User: The target is a Sigma-70-like protein from Streptomyces.

Target sequence: MGGIEVLEVLIPADLAAFCSRRCPLYARYSSLRTSNWAAGTEIAAAALGDLALLWQEALESPSPAALSWHLLSRRVARSVRGQAADRLHKSLSARQADVVLLRYRLGLTARDAADIMGIATADVLVASRAALRSLP

Starting nanobody, numbered sequentially along the chain: QVQLVESGGGLVQAEGSLRLSCLVSGDISDFFYLGWYRQAPGKQREFVARISSSGSTNYADSVRGRFTISKDNSKKTLYLQMGSLQPEDTAVYYCRLLQDGVYWGQGTQVTVSS

The predicted pose of the binder on its target:
Amino acid sequence: MGGIEVLEVLIPADLAAFCSRRCPLYARYSSLRTSNWAAGTEIAAAALGDLALLWQEALESPSPAALSWHLLSRRVARSVRGQAADRLHKSLSARQADVVLLRYRLGLTARDAADIMGIATADVLVASRAALRSLP
Amino acid sequence: QVQLVESGGGLVQAEGSLRLSCLVSGDISDFFYLGWYRQAPGKQREFVARISSSGSTNYADSVRGRFTISKDNSKKTLYLQMGSLQPEDTAVYYCRLLQDGVYWGQGTQVTVSS
């Protein structure tokens, strides 16, 4: 695993901690969205690589979590384009669909989902209620 | 193939106003931030203002209250309304997109005479 060790030496400690906390969840979310563990794991790693290249931008932003979530969400959405129906993301807004997945498929609390997405907990609760009204 | 093209710069007297435009081409439906930066001669490029896809805005302290950032999604155009201009606002103003990376326009010169 020499490539992983070299990467850790080159990464600032705060970035490494940020990625370490998020990588397992990103892999689970991406695997769920793509229905493919290998693809999901690769997408999660690629998104955190994007964040590494943009870490200075993230630190200067109001929310590194929001930028990080954006980078992941963009890669996942592009990966599933044209694939079998992602019914949740086809019938709900992206925010609503992601809140449903994080809270109810992946078991996160509203607060933990908010922390991951880089949005207010109130926005997660609003999105949850809106999504539940739209689902049968 | 995202491209950003600024316009609207020019020479203006102190206390005057200008509106900068940035025409964005390419697919930016999922952008994170659009914004304006500026670079005065001999200085580093500095943040001026940004707007998120949801419409949330942020401003540098030096321009808060004098500048207003906005976007028109149908025209794919970002704006910066600059009021109460002072000579220290003289700079090249750059449009910037943060999406899957950072994209810059070529800049437009703003010169504020005393």

Advisor: All the structures and binding effects discussed here are computed rather than measured.

User: Do Q99L and G101R together improve recognition of the target?

Advisor: Yes, predicted recognition improves. In the binder's CDR3, Leu99 keeps Gln99's backbone hydrogen bond to target His70 and its packing against target Arg74. Gly101 grazes target Leu54, whereas Arg101 finds no steady partner. Binder Leu98 gains contact with target Glu57, though binder Asp30, Tyr33 and Asp100 each lose an interaction. Leucine may suit the hydrocarbon stretch of Arg74, but neither mutation can be credited alone. Both carry forward.

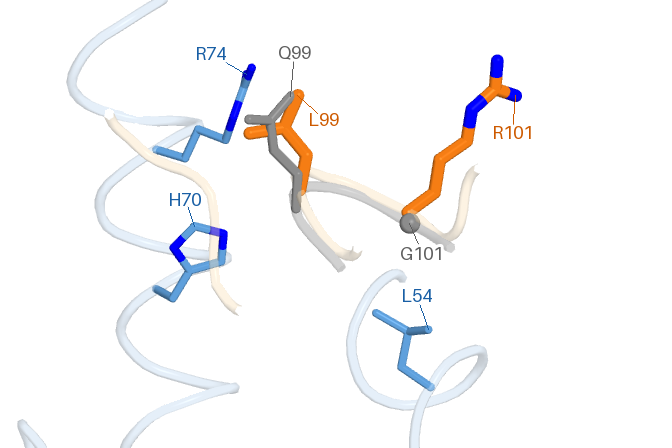
Q99L and G101R by target Leu54, His70 and Arg74, with old side chains gray, new ones orange and target residues blue. The close-ups each come from a single predicted structure, whose polar contacts are dashed; the discussion ignores those that don't recur across predictions.

User: Would the Y33M variant be a stronger or a weaker candidate?

Advisor: Stronger, the predictions suggest. Tyr33 in CDR1 brushes target Glu57, Ser61 and Pro62, while Met33 brushes only Pro62. Binder Val102 replaces Leu98 against Glu57. A flexible methionine may fit more easily beside this target loop, though the contacts explain little. Met33 joins the running best.

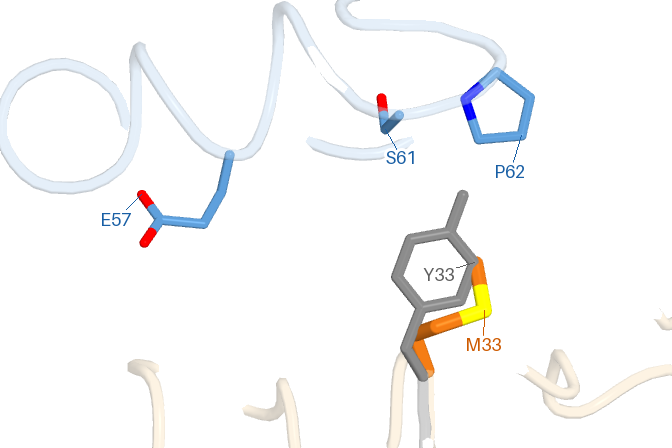
Y33M with target Glu57, Ser61 and Pro62.

User: Do L99Y and D100F make the association less stable?

Advisor: Yes, it is predicted to be far less stable. In the running best, Leu99 engages target His70 and Arg74, and Asp100 lies loosely by Arg74. With two aromatic rings there, no reliable binding arrangement emerges. Crowding or the lost negative charge could be responsible, and neither mutation stays.

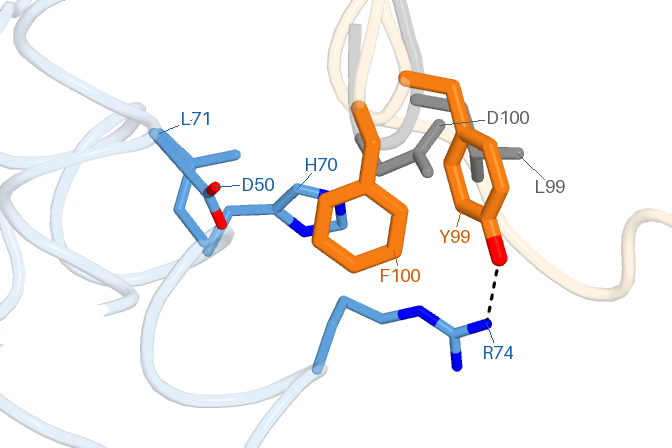
L99Y and D100F with target Asp50, His70, Leu71 and Arg74.

User: How does F32L stack up against the running best?

Advisor: Far behind on predicted binding. Phe32 in CDR1 rests against Ala66, Leu67 and His70 on a target helix, while the leucine design cannot be placed with confidence. Leucine is also hydrophobic, so this patch probably needs the ring's broad, flat face. Phe32 stays.

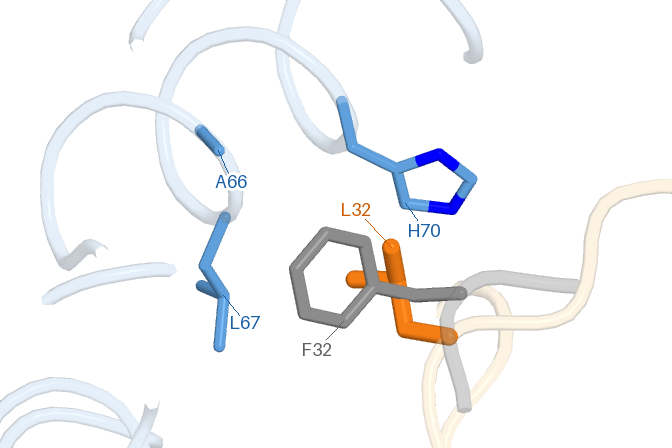
F32L with target Ala66, Leu67 and His70.

User: Is combining F31L, L99S and D100Q expected to enhance or reduce affinity?

Advisor: It is expected to reduce it sharply. Phe31 in CDR1 only skims target His70, but the other mutations remove a hydrophobic side chain and a negative charge beside target Arg74. The resulting pose is too uncertain to separate their effects, and all three are dropped.

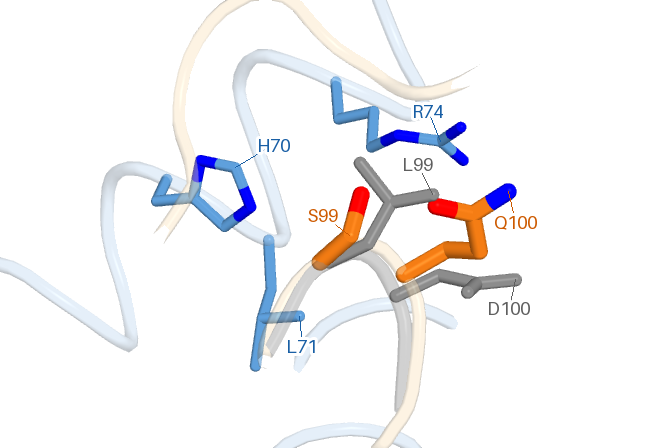
L99S and D100Q laid onto the earlier design's pose, with target His70, Leu71 and Arg74.

User: Does D100S alone improve recognition?

Advisor: No, predicted recognition worsens greatly. Aspartate and serine both make only glancing contact with target Leu54, Leu71 and Arg74, so the contacts don't explain it. A negative charge near Arg74 may help even without a steady salt bridge. Asp100 remains.

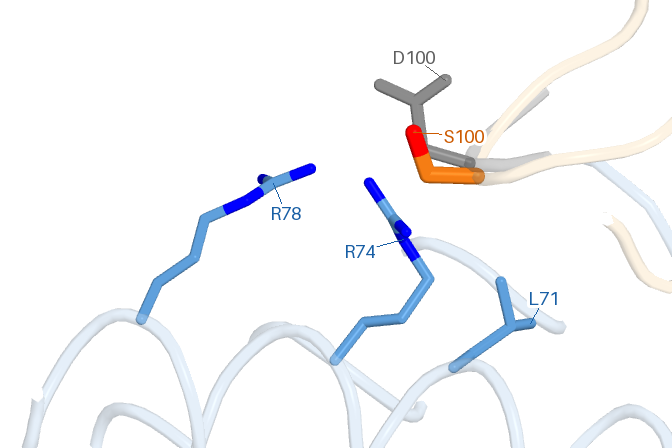
D100S with target Leu71, Arg74 and Arg78.

User: Would M33I with L98M make a stronger or a weaker candidate?

Advisor: Much weaker, by prediction. Met33 hardly reaches target Pro62, whereas Leu98 in CDR3 sits against target Leu54 and Leu67. The new design has no dependable pose. Both replacements are hydrophobic, so shape may matter at either position. Neither is kept.

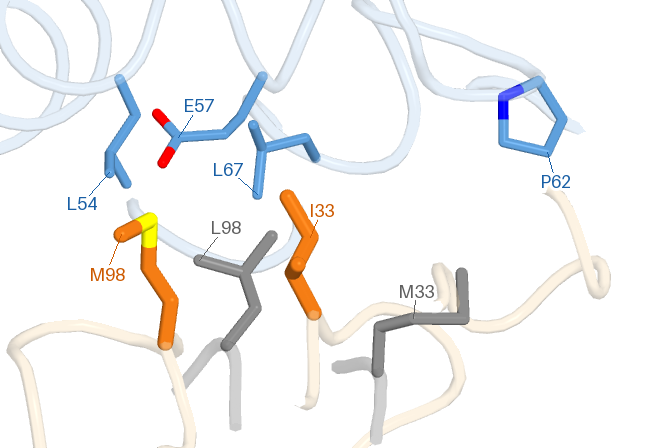
M33I and L98M with target Leu54, Glu57, Pro62 and Leu67.

User: Do F32G and L99V destabilize the association?

Advisor: Yes, computed stability falls steeply, and the binder's placement becomes uncertain. Glycine removes the ring covering target Ala66, Leu67 and His70, while valine shortens the side chain against target Arg74. Losing the ring could be enough, given F32L. The running best stands.

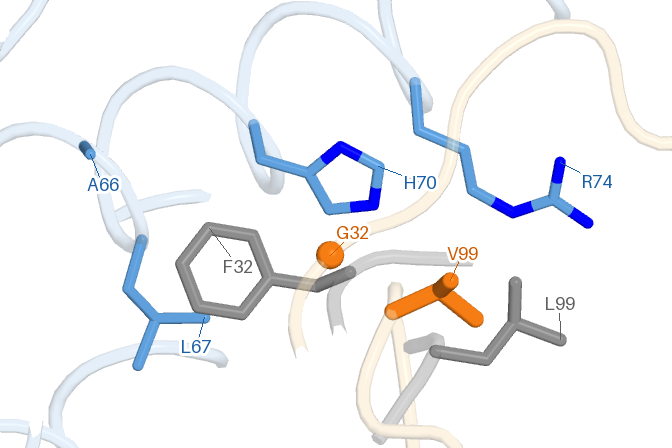
F32G and L99V with target Ala66, Leu67, His70 and Arg74.

User: Where does R50V with L98S stand against the running best?

Advisor: Far behind in the predictions, with no trustworthy pose. Arg50 in CDR2 lightly touches target Glu60 and Pro62, and valine removes its charge. Serine puts a small polar group where Leu98 meets target Leu54 and Leu67. Either could hurt, and both are discarded.

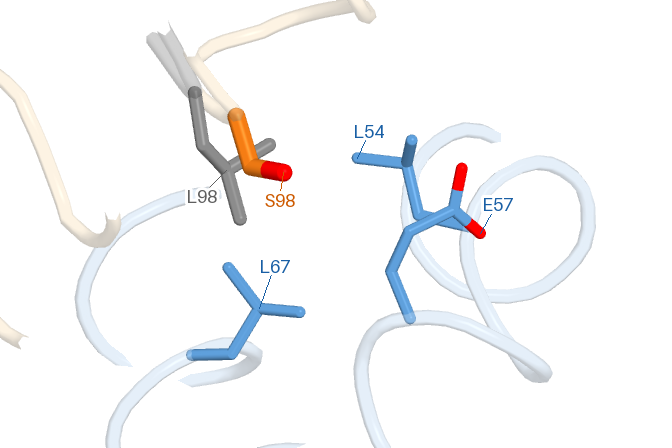
L98S with target Leu54, Glu57 and Leu67.

User: Should F32A, R50Y and D100G together raise or lower affinity?

Advisor: They are expected to lower it greatly. The binder gives up its ring against target His70 and its charges near target Glu60 and Arg74, and no convincing pose results. Positions 32 and 100 are each sensitive alone, so this says little about Tyr50. None is retained.

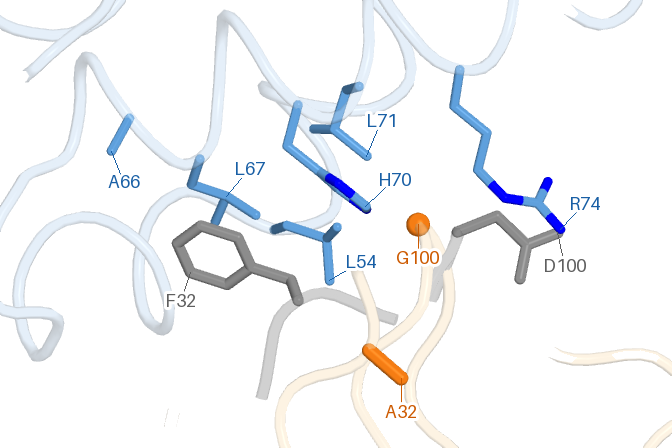
F32A and D100G laid onto the earlier design's pose, with target Leu54, Ala66, Leu67, His70, Leu71 and Arg74.

User: Do I28V, N58D and V102L confer better recognition?

Advisor: Yes, modelled recognition improves. Positions 28 in CDR1 and 58 in CDR2 have no steady target contact before or after. Leu102 in CDR3 lies against target Glu57, as valine does. Binder Arg50 gains a hydrogen bond to the backbone of target Glu60, while binder Arg96 loses its salt bridge to Glu57. The longer leucine may shift the fit, but its contribution isn't isolated. All three enter the running best.

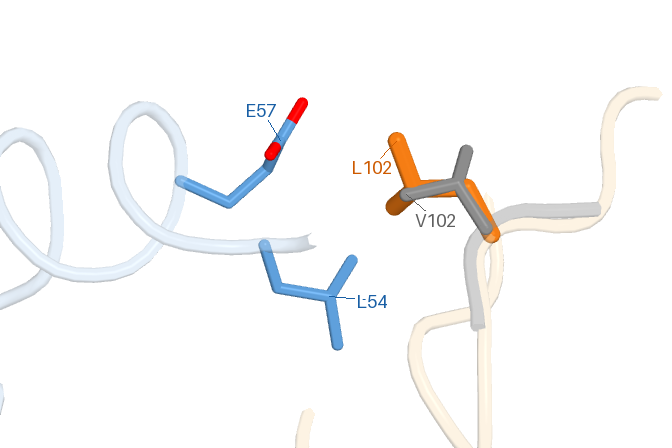
V102L with target Leu54 and Glu57.

User: Is a design with F32L, L98Y and D100E a stronger or a weaker candidate?

Advisor: It is predicted to be far weaker, with no reliable placement. In the running best, Phe32 and Leu98 both meet target Leu67, and Asp100 now forms a salt bridge with target Arg74. Tyrosine adds bulk and glutamate extends the charge's reach, but F32L alone could account for the drop. All are set aside.

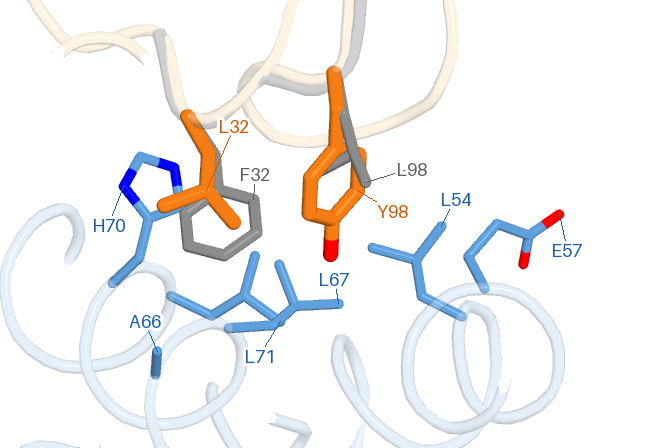
F32L and L98Y laid onto the earlier design's pose, with target Leu54, Glu57, Ala66, Leu67, His70 and Leu71.

User: Do F31Y, L98S and D100E make the association less stable?

Advisor: Yes, much less stable in the computation, and the pose is unresolved. Tyr31 adds a hydroxyl to a ring that just grazes target His70, Ser98 removes the hydrophobic partner of target Leu67, and Glu100 lengthens the acid that pairs with target Arg74. Keeping that charge evidently isn't sufficient here. None carries forward.

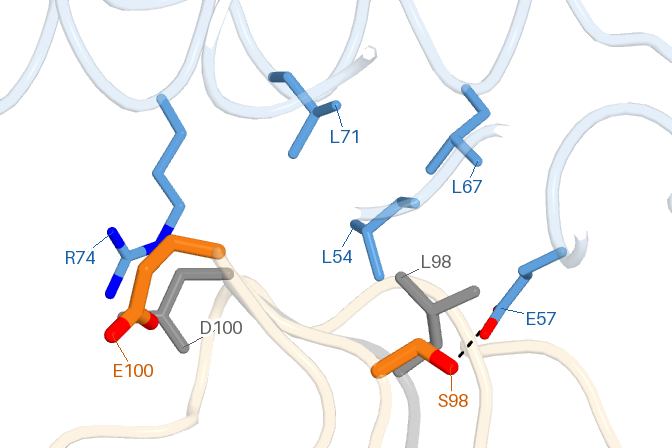
L98S and D100E with target Leu54, Glu57, Leu67, Leu71 and Arg74.

User: How does F32L with R50N and L98T compare with the running best?

Advisor: It falls behind on predicted binding, and the binder is modelled in a different pose. Position 32 leaves target Ala66, Leu67 and His70 for target Leu88, Val100, Tyr104 and Arg105. Asn50 has no steady contact, unlike Arg50 at target Glu60 and Pro62. Position 98 leaves Leu67 and only brushes target Leu132 and Leu135. Changing three anchors probably undermines the original site, and the running best stands.

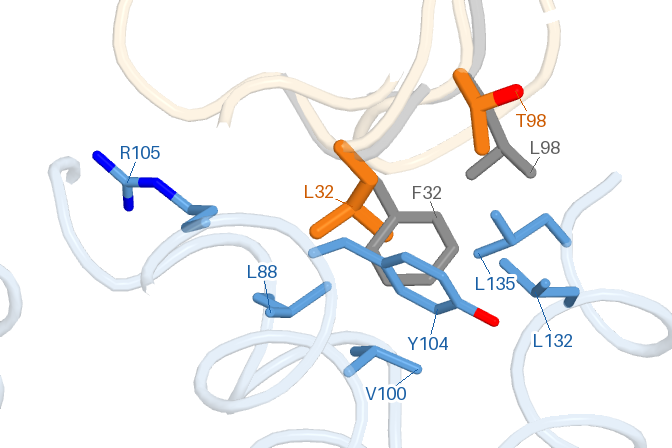
F32L and L98T with the old binder laid onto the new pose, beside target Leu88, Val100, Tyr104, Arg105, Leu132 and Leu135.

User: Is F32Q expected to enhance or reduce affinity?

Advisor: It is expected to reduce it greatly. Gln32 still meets target Leu67 and His70 and adds a hydrogen bond to His70, but loses Ala66. Binder Asp30 gains contact with His70, and binder Arg50 and Arg96 gain salt bridges to target Glu60 and Glu57. These additions apparently cannot replace the aromatic packing, so Phe32 stays.

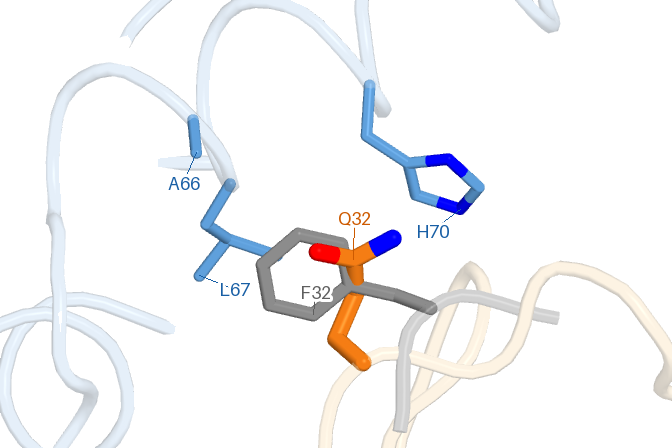
F32Q with target Ala66, Leu67 and His70.

User: Which design is best overall?

Advisor: The one carrying I28V, Y33M, N58D, Q99L, G101R and V102L. Its predicted binding is far better than the start's, and its interface is modelled with confidence.

Final sequence: QVQLVESGGGLVQAEGSLRLSCLVSGDVSDFFMLGWYRQAPGKQREFVARISSSGSTDYADSVRGRFTISKDNSKKTLYLQMGSLQPEDTAVYYCRLLLDRLYWGQGTQVTVSS

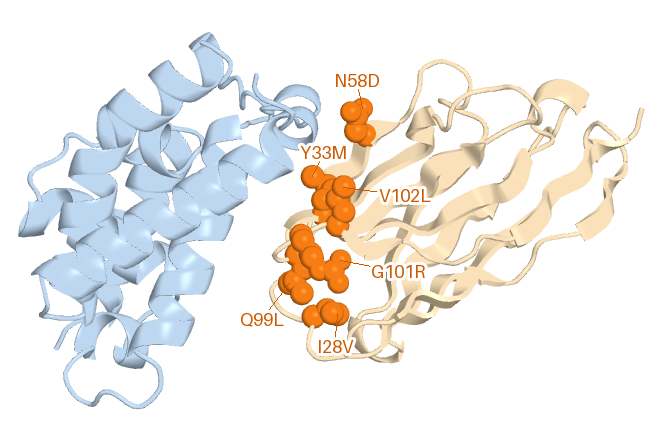
The whole final complex, target pale blue and binder pale orange, with side chains that differ from the start as orange spheres.

User: What does this target want from a binder?

Advisor: The predictions favor a phenylalanine at binder position 32, covering target Ala66, Leu67 and His70, with Leu98 also against Leu67. Target Arg74 is met by the negative charges of binder Asp30 and Asp100 and by Leu99, whose backbone bonds to His70. Binder Arg50 reaches target Glu60 and Pro62, Leu102 rests on target Glu57, and methionine is preferred to tyrosine at binder position 33.

The clearest things to avoid are trading Phe32 for leucine or glutamine, and Asp100 for serine. Every design replacing Leu98, Leu99 or Arg50 also fares worse in the predictions, though always alongside other mutations, so the case for those residues is less certain.